# Mutating a minibinder against an ArnR1-like winged helix protein

The target was an ArnR1-like winged helix-turn-helix domain-containing protein from Euryarchaeota, possibly represented here by a single domain.

Target sequence: MNTEYRTSNVIILNILECVLKKSSCTNDVLKSHILQYANMKTTMAEKYLKILEDAGYLTKEEKDWGKRKVICYRATEKGIERYKWFCKINEELGGV

The site was mostly helical, with target Glu17, Leu20, Lys21, Ser23, Ser24, Cys25 and Tyr37 in one region and Ile80, Tyr83, Lys84, Cys87 and Glu91 in another. The binder, an 83-residue helical protein, faced it mainly with its second and third helices.

Starting binder: SEEEDKQEIKDFIDSVEKSKSLKNFRATAIILIVLLRRFLRMQKDKKKRKKIKELMKKLNKAVDKGDKKELKKVVKEIRKVLN

Predicted starting complex, target first:
């Protein structure tokens, strides 16, 4: 497995991709889905999820899953537009 | 409006095809999913809504499998739905 450093832009892109891809199929997007999709540790994910929520790219909602409550994530309109921007910039820089 | 959403999809597809590169096929598929979801909100025809939802599922599967050929097929189906 390649363990090379990822830039903050790539990390943000991976998180937004996960949220956008999964929520389009009416699935709830959990932190665990983001951890697995973006291949990242919990502390790293929590740091970036807070950054993205504070920036207005994501919202979170507490949902009742029977005997426990879970946090679900959804991309805002701003988050969708910024995802497009990150994709364009990443493409211009040759995928770095 | 519905016509603006349709045109945005057509413009995006044209842009991707002009590049002659599918380097960023994941981003292409995900952006198409988002655009189709916007267009779906404007659709009242049950048959058309069902087809759009089917196309969104196909895009998701193409991303999961890394299947660029399936992405190209779905793009053609999207153009047909928009006509």
């Amino acid at each position: 497995m390649n363990t090379e450093y990822r830039t903050s832009n790539v990390i943000i892109l991976n998180i937004l991709e996960c949220v956008l891809k999964k929520s389009s199929c009416t699935n709830d997007v959990l932190k665990s889905h983001i951890l697995q999709y973006a291949n990242m540790k919990t502390t790293m994910a929590e740091k970036y999820l807070k950054i993205l929520e504070d920036a207005g790219y994501l919202t979170k909602e507490e949902k009742d899953w029977g005997k426990r409550k879970v946090i679900c994530y959804r991309a805002t309109e701003k988050g969708i537009e910024r995802y497009k921007w990150f994709c364009k910039i990443n493409e211009e820089l040759g995928g770095v | 409006s519905e016509e603006e959403d349709k045109q945005e999809i057509k413009d995006f597809i044209d842009s991707v095809e002009k590049s002659k590169s599918l380097k960023n096929f994941r981003a292409t598929a995900i952006i198409l999913i988002v655009l189709l979801r916007r267009f779906l909100r404007m659709q009242k025809d049950k048959k058309k809504r069902k087809k759009i939802k089917e196309l969104m599922k196909k895009l998701n599967k193409a991303v999961d499998k890394g299947d660029k050929k399936e992405l190209k097929k779905v793009v053609k189906e999207i153009r047909k739905v928009l006509n």

Every structure and outcome here came from computation, with no assay behind it. Each step mutated the running best and was compared with it.

## Step 1: p.Arg38Phe + p.Asn60Met

This pair made a poorer predicted binder and was dropped. Binder Arg38, in helix 2, had formed salt bridges with target Glu77 and Glu81, despite lying near the like-charged Lys84. Binder Asn60, in helix 3, had hydrogen-bonded to target Lys21 and Ser24 and rested against Cys25. The mutant could not be placed reliably, so its contacts were unknown. Either hydrophobic replacement may have cost useful polar interactions.

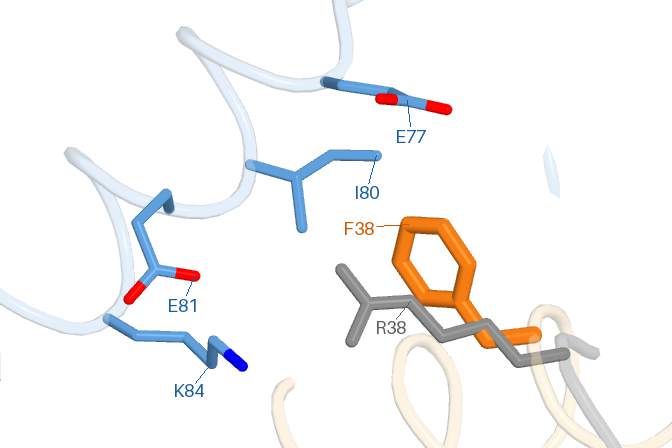
Close-up of p.Arg38Phe, with the old side chain in gray, the new one in orange, and target Glu77, Ile80, Glu81 and Lys84 in blue. Dashes in these pictures mark polar contacts in a single prediction; a bond that most other predictions lack is treated as absent in the text.

## Step 2: p.Ser19Arg + p.Arg37Lys

The predicted effect was positive, and this design became the running best. Binder Ser19, in a loop, had lacked a consistent partner, whereas arginine reached target Glu91 and formed a salt bridge. In helix 2, binder Arg37 had sat near target Arg74; lysine instead hydrogen-bonded to the backbone of target Ser23. Added attraction and relieved repulsion were both plausible causes.

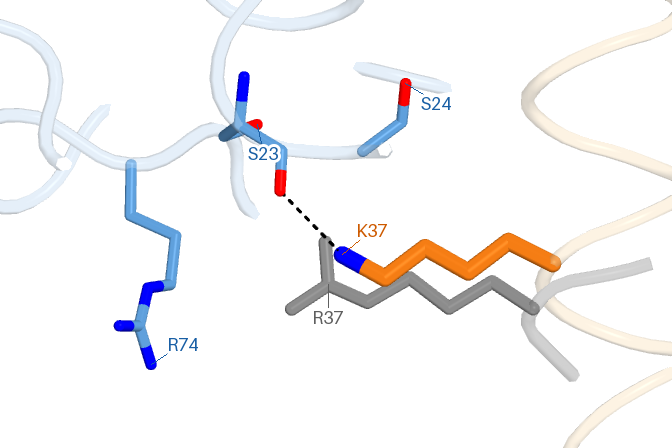
Close-up of p.Arg37Lys with target Ser23, Ser24 and Arg74.

## Step 3: p.Asp64Pro

A large predicted loss followed, and Asp64 was retained. This binder residue in helix 3 had formed a salt bridge with target Lys21, and the proline variant gave no trustworthy binding arrangement. Proline has neither a charge nor a backbone amide hydrogen, so it may have both removed the bridge and distorted the helix.

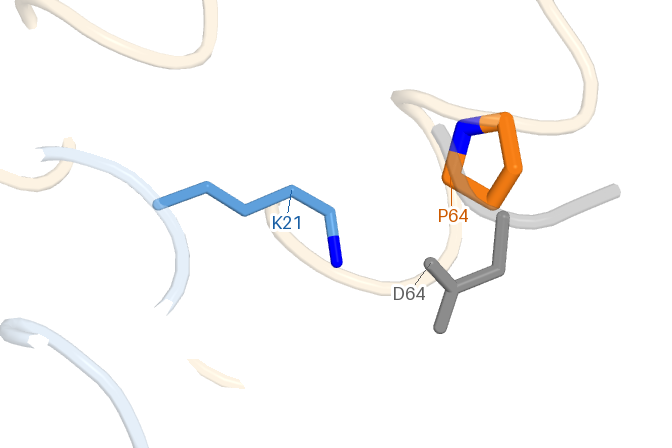
Close-up of p.Asp64Pro with target Lys21.

## Step 4: p.Arg38Ile + p.Val63Trp

The result was a far poorer predicted binder, and neither mutation was kept. Binder Arg38 had paired with target Glu77, while binder Val63, in helix 3, had leaned on target Lys21. The new complex was too uncertain to interpret. Arg38 had again given way to a hydrophobic residue, but the bulky tryptophan could also have been responsible.

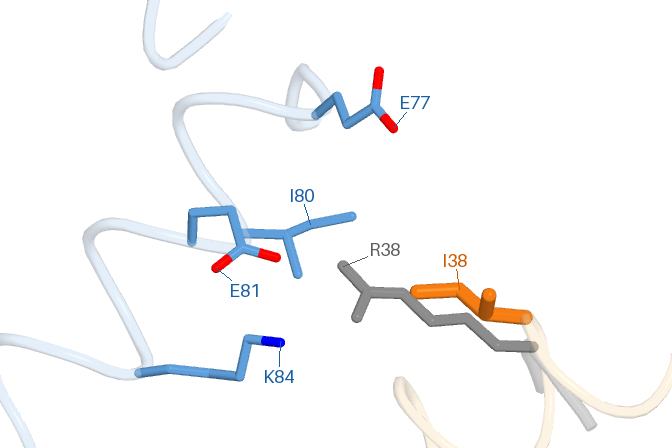
Close-up of p.Arg38Ile with target Glu77, Ile80, Glu81 and Lys84.

## Step 5: p.Ile31Leu + p.Ile33Leu

These mutations brought a predicted gain and were carried forward. Both helix 2 positions kept their partners: binder residue 31 lay against target Tyr83 and Lys84, and residue 33 against target Ser24. The salt bridges from binder Glu8 to target Lys84 and from binder Arg19 to target Glu91 disappeared, so the contacts did not explain the gain. Leucine's greater helix propensity may have helped.

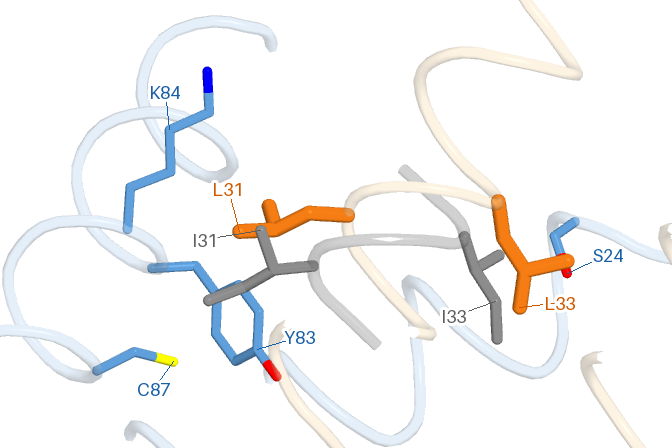
Close-up of p.Ile31Leu + p.Ile33Leu with target Ser24, Tyr83, Lys84 and Cys87.

## Step 6: p.Asn24Ile + p.Val63Trp

Here the predicted effect was negative, and the running best stood. Binder Asn24, in a loop, had hydrogen-bonded to target Glu91 and the backbone of Cys87; isoleucine merely rested on Glu91. Binder Trp63 extended beyond target Lys21 to Glu17 and Tyr37, and binder Arg19 regained its salt bridge. The extra contact may have failed to repay the lost hydrogen bonds, or the tryptophan may itself have fitted poorly.

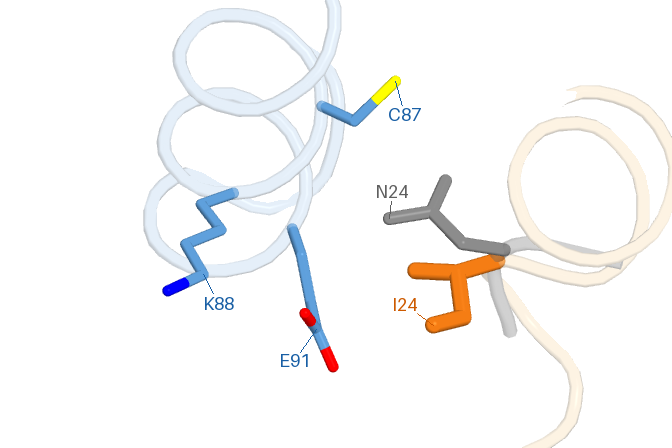
Close-up of p.Asn24Ile with target Cys87, Lys88 and Glu91.

## Step 7: p.Ala27Ser + p.Ile30Ser

The two serines caused a large predicted loss and were discarded. In helix 2, binder Ala27 had contacted target Tyr83 and Cys87, and binder Ile30 had nestled among target Glu17, Leu20 and Tyr83. No dependable placement emerged for the mutant. Small polar side chains probably suited this largely hydrophobic patch badly, though the two effects could not be separated.

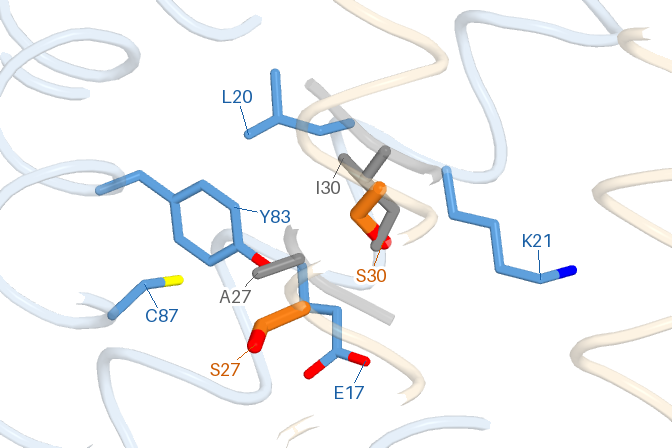
Close-up of p.Ala27Ser + p.Ile30Ser with target Glu17, Leu20, Lys21, Tyr83 and Cys87.

## Step 8: p.Lys20Arg

The predicted effect was neutral, so Lys20 stayed. Neither side chain at this binder loop position engaged the target consistently, and the charge was conserved. The salt bridge between binder Glu8 and target Lys84 returned without evident benefit.

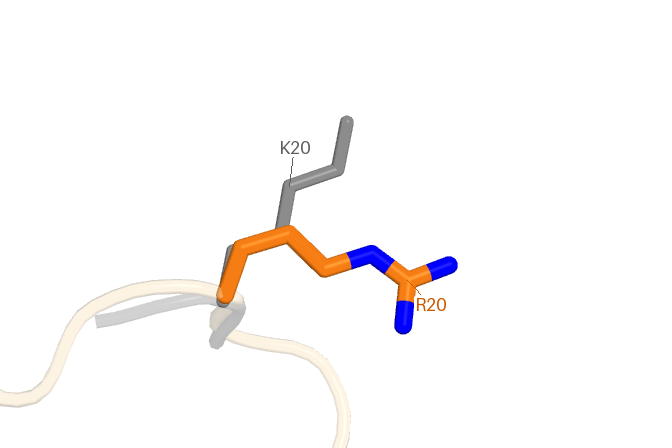
Close-up of p.Lys20Arg, with no target residue near enough to draw.

## Step 9: p.Ile30Leu + p.Lys37Gln

This combination was a much poorer predicted binder and was set aside. Binder Ile30 had fitted against target Glu17, Leu20 and Tyr83, and binder Lys37 had donated a hydrogen bond to the target Ser23 backbone. The mutant's position on the target was unresolved. Leucine branches farther from the backbone than isoleucine and may have fitted badly, or the loss of lysine's charge and reach may have mattered.

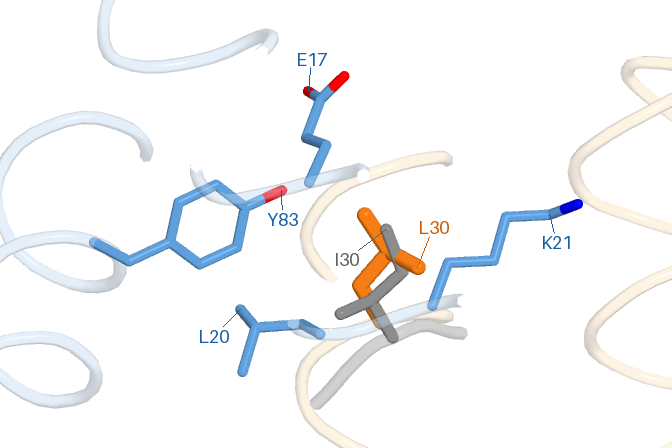
Close-up of p.Ile30Leu with target Glu17, Leu20, Lys21 and Tyr83.

## Step 10: p.Arg26His

Histidine produced a predicted loss, and arginine remained. Binder Arg26, in helix 2, had made a salt bridge with target Glu17 and a hydrogen bond to target Tyr37. The shorter, mostly neutral histidine only grazed them. Binder Glu8 and Arg19 recovered their salt bridges without offsetting the loss, which suggested that position 26 needed a long, positively charged donor.

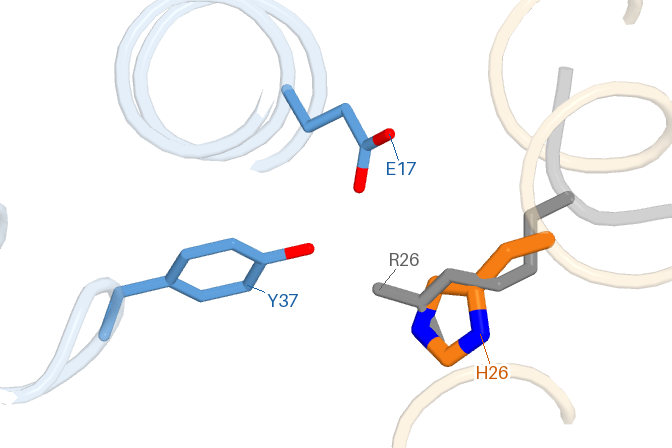
Close-up of p.Arg26His with target Glu17 and Tyr37.

## Step 11: p.Ile30Val + p.Asn60Asp

This pair gave a better predicted binder, the new running best. Binder Val30 kept isoleucine's contacts with target Leu20 and Tyr83 but exchanged Glu17 for Lys21. Binder Asp60 replaced asparagine's hydrogen bonds to target Lys21 and Ser24 with a salt bridge to Lys21, still touching Cys25. Binder Leu33 shifted from target Ser24 to Cys25. The charge pairing, the more compact valine, or both could have helped.

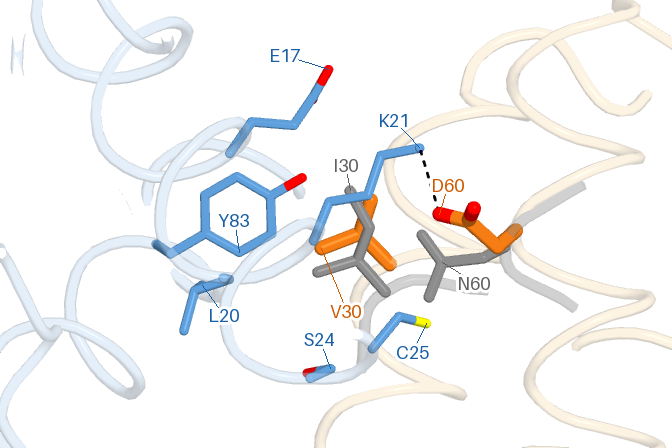
Close-up of p.Ile30Val + p.Asn60Asp with target Glu17, Leu20, Lys21, Ser24, Cys25 and Tyr83.

## Step 12: p.Ala27Gly

Glycine yielded a predicted gain and joined the running best. Binder Ala27 had pressed against target Cys87, whereas glycine only brushed Glu17, Tyr83 and Cys87. Binder Leu33 also lost touch with target Cys25. Reduced contact did not itself explain the gain, and glycine usually destabilizes helices. Removing the methyl group may have let helix 2 settle more comfortably against the target.

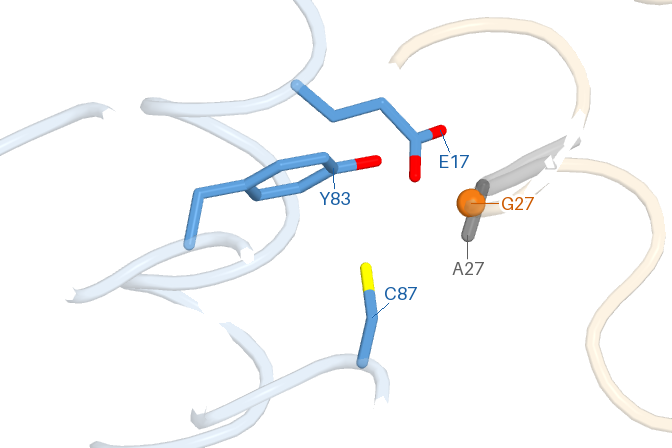
Close-up of p.Ala27Gly with target Glu17, Tyr83 and Cys87.

## Step 13: p.Leu82Ile

There was no appreciable predicted change, and the mutation was not adopted. Binder position 82, in helix 4, had no lasting target contact with either residue, consistent with a tolerated hydrophobic swap away from the interface.

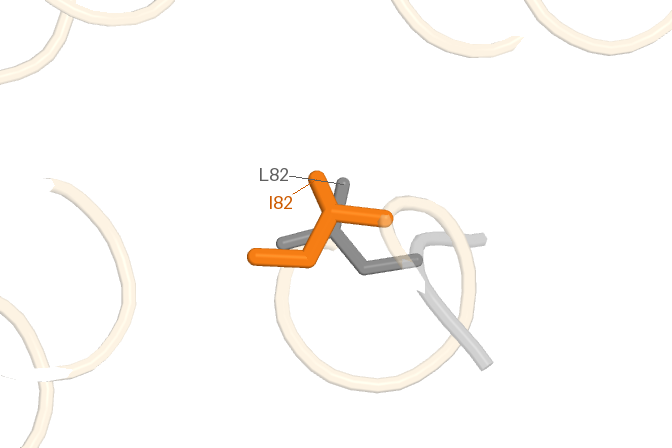
Close-up of p.Leu82Ile, with no target residue within drawing range.

## Step 14: p.Leu31Gln + p.Asp60Glu

The predicted effect was negative, and both mutations were dropped. Binder Leu31 had covered target Tyr83, Lys84 and Cys87; glutamine no longer reached Cys87. Binder Glu60 preserved the salt bridge to target Lys21 and the contact with Cys25, but binder Arg26 lost its hydrogen bond to target Tyr37. A polar amide on the hydrophobic patch was a plausible cause, as was a shift imposed by the longer acid.

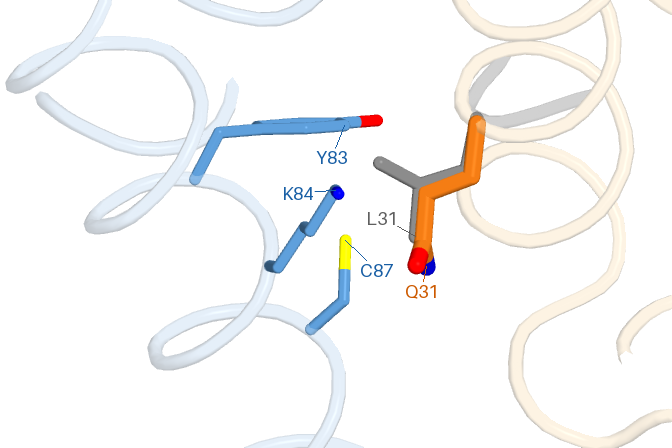
Close-up of p.Leu31Gln with target Tyr83, Lys84 and Cys87.

## Step 15: p.Lys20Arg + p.Ser21Ala

A poorer predicted binder resulted, leaving the running best unchanged. Binder position 20 again had no regular partner, and binder Ala21 only skimmed target Glu91, where serine had made no stable contact. The contacts offered little explanation. Because p.Lys20Arg alone had been neutral in an earlier design, suspicion fell on the loss of Ser21, whose hydroxyl may have supported the loop.

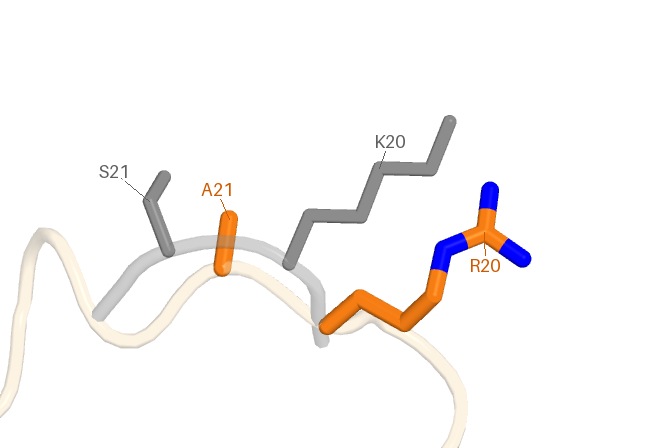
Close-up of p.Lys20Arg + p.Ser21Ala, with no target residue close enough to show.

## Step 16: p.Lys57Leu

The mutant was an essentially equal predicted binder and was not carried forward. Although binder position 57 lay in helix 3, neither lysine nor leucine held a target contact, so the added hydrophobic surface apparently found no partner.

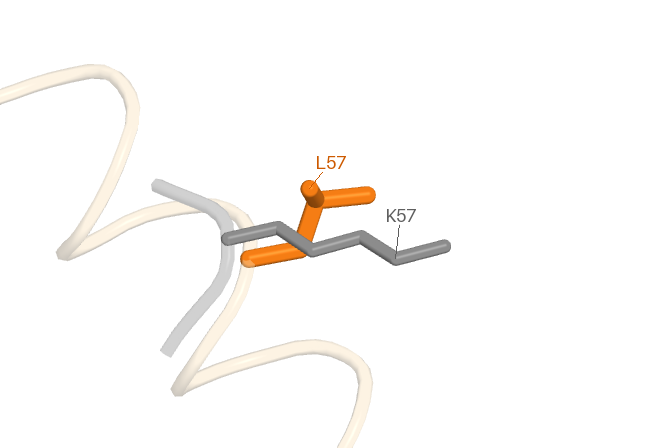
Close-up of p.Lys57Leu, with no target residue nearby to draw.

## Step 17: p.Arg19Leu + p.Gly27Val

The predicted effect was strongly negative, and the pair was discarded. Binder Leu19 gave up arginine's salt bridge with target Glu91, which had by then returned. Binder Val27 pressed on target Tyr83 and Cys87, which glycine had scarcely met, and binder Leu33 regained target Cys25. Binder Glu8 lost its bridge to target Lys84, while binder Asn24 and Arg26 lost their hydrogen bonds to the target's Cys87 backbone and Tyr37, respectively. Valine may have wedged the surfaces apart, although it was not tested alone.

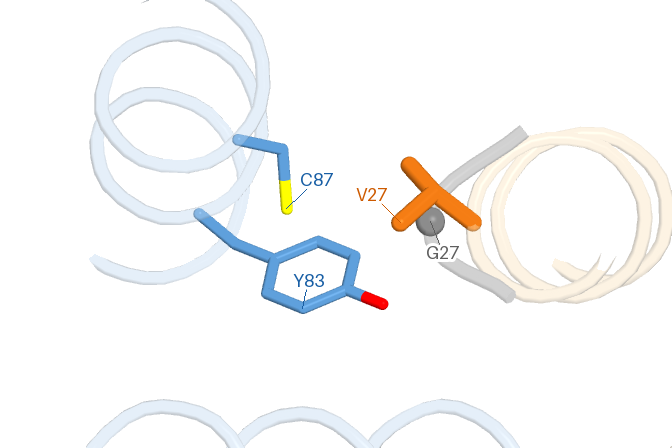
Close-up of p.Gly27Val with target Tyr83 and Cys87.

## Step 18: p.Arg19Gln + p.Arg41Lys

Predicted binding stayed about level, and the running best was retained. Binder Gln19 lost the salt bridge to target Glu91, and binder Asn24 lost its hydrogen bond to the target Cys87 backbone. Binder position 41, in helix 2, had no persistent contact before or after. Unless Lys41 compensated, both interactions seemed dispensable, pointing to Val27 as the likelier cause of the previous step's loss.

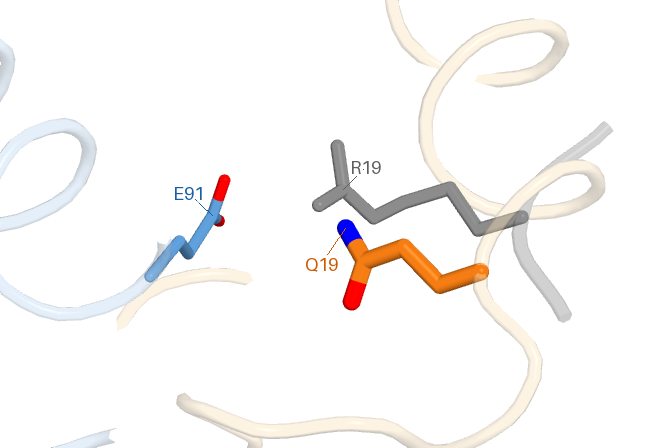
Close-up of p.Arg19Gln with target Glu91.

## The resulting design

The overall best came from step 12 and carried p.Ser19Arg + p.Ala27Gly + p.Ile30Val + p.Ile31Leu + p.Ile33Leu + p.Arg37Lys + p.Asn60Asp. It was a far better predicted binder than the starting design, with a confidently modelled interface.

Final binder: SEEEDKQEIKDFIDSVEKRKSLKNFRGTAVLLLVLLKRFLRMQKDKKKRKKIKELMKKLDKAVDKGDKKELKKVVKEIRKVLN

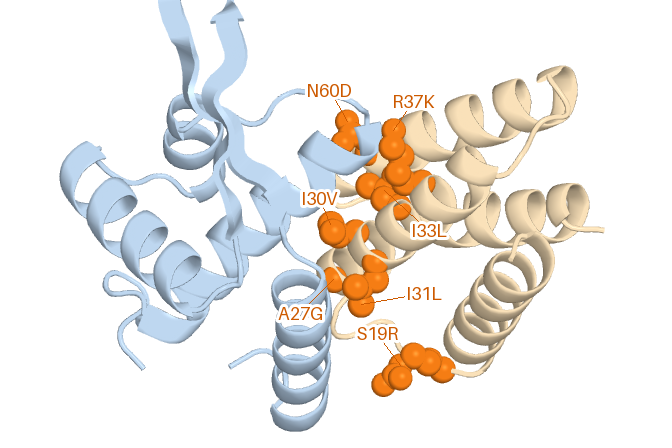
The whole final complex, with the target in pale blue, the binder in pale orange, and side chains that differ from the start as orange spheres.

## What the predictions favored

The predictions favored a compact hydrophobic face on binder helix 2, with Val30, Leu31 and Val34 covering target Leu20, Ile80, Tyr83 and Cys87, and Leu33 beside target Lys21. Binder position 27 did best with no side chain. Around this face, binder Arg26 engaged target Glu17 and Tyr37, and binder Lys37 lay against target Ser24. On helix 3, binder Asp60 and Asp64 supplied acids for target Lys21, with the small Val63 alongside.

Single mutations supported Arg26, Gly27 and Asp64, the last only against proline; the other preferences rested on paired mutations or modelled contacts. The predictions argued against histidine at binder position 26 and proline at 64. More tentatively, they disfavored bulk at 27 or 63, polar residues at 27, 30 or 31, leucine at 30, hydrophobic replacements at 24, 38 or 60, and removing the Ser21 hydroxyl. The binder's Arg19 salt bridge appeared optional, and the substitutions tried at its positions 20, 41, 57 and 82 offered no predicted benefit.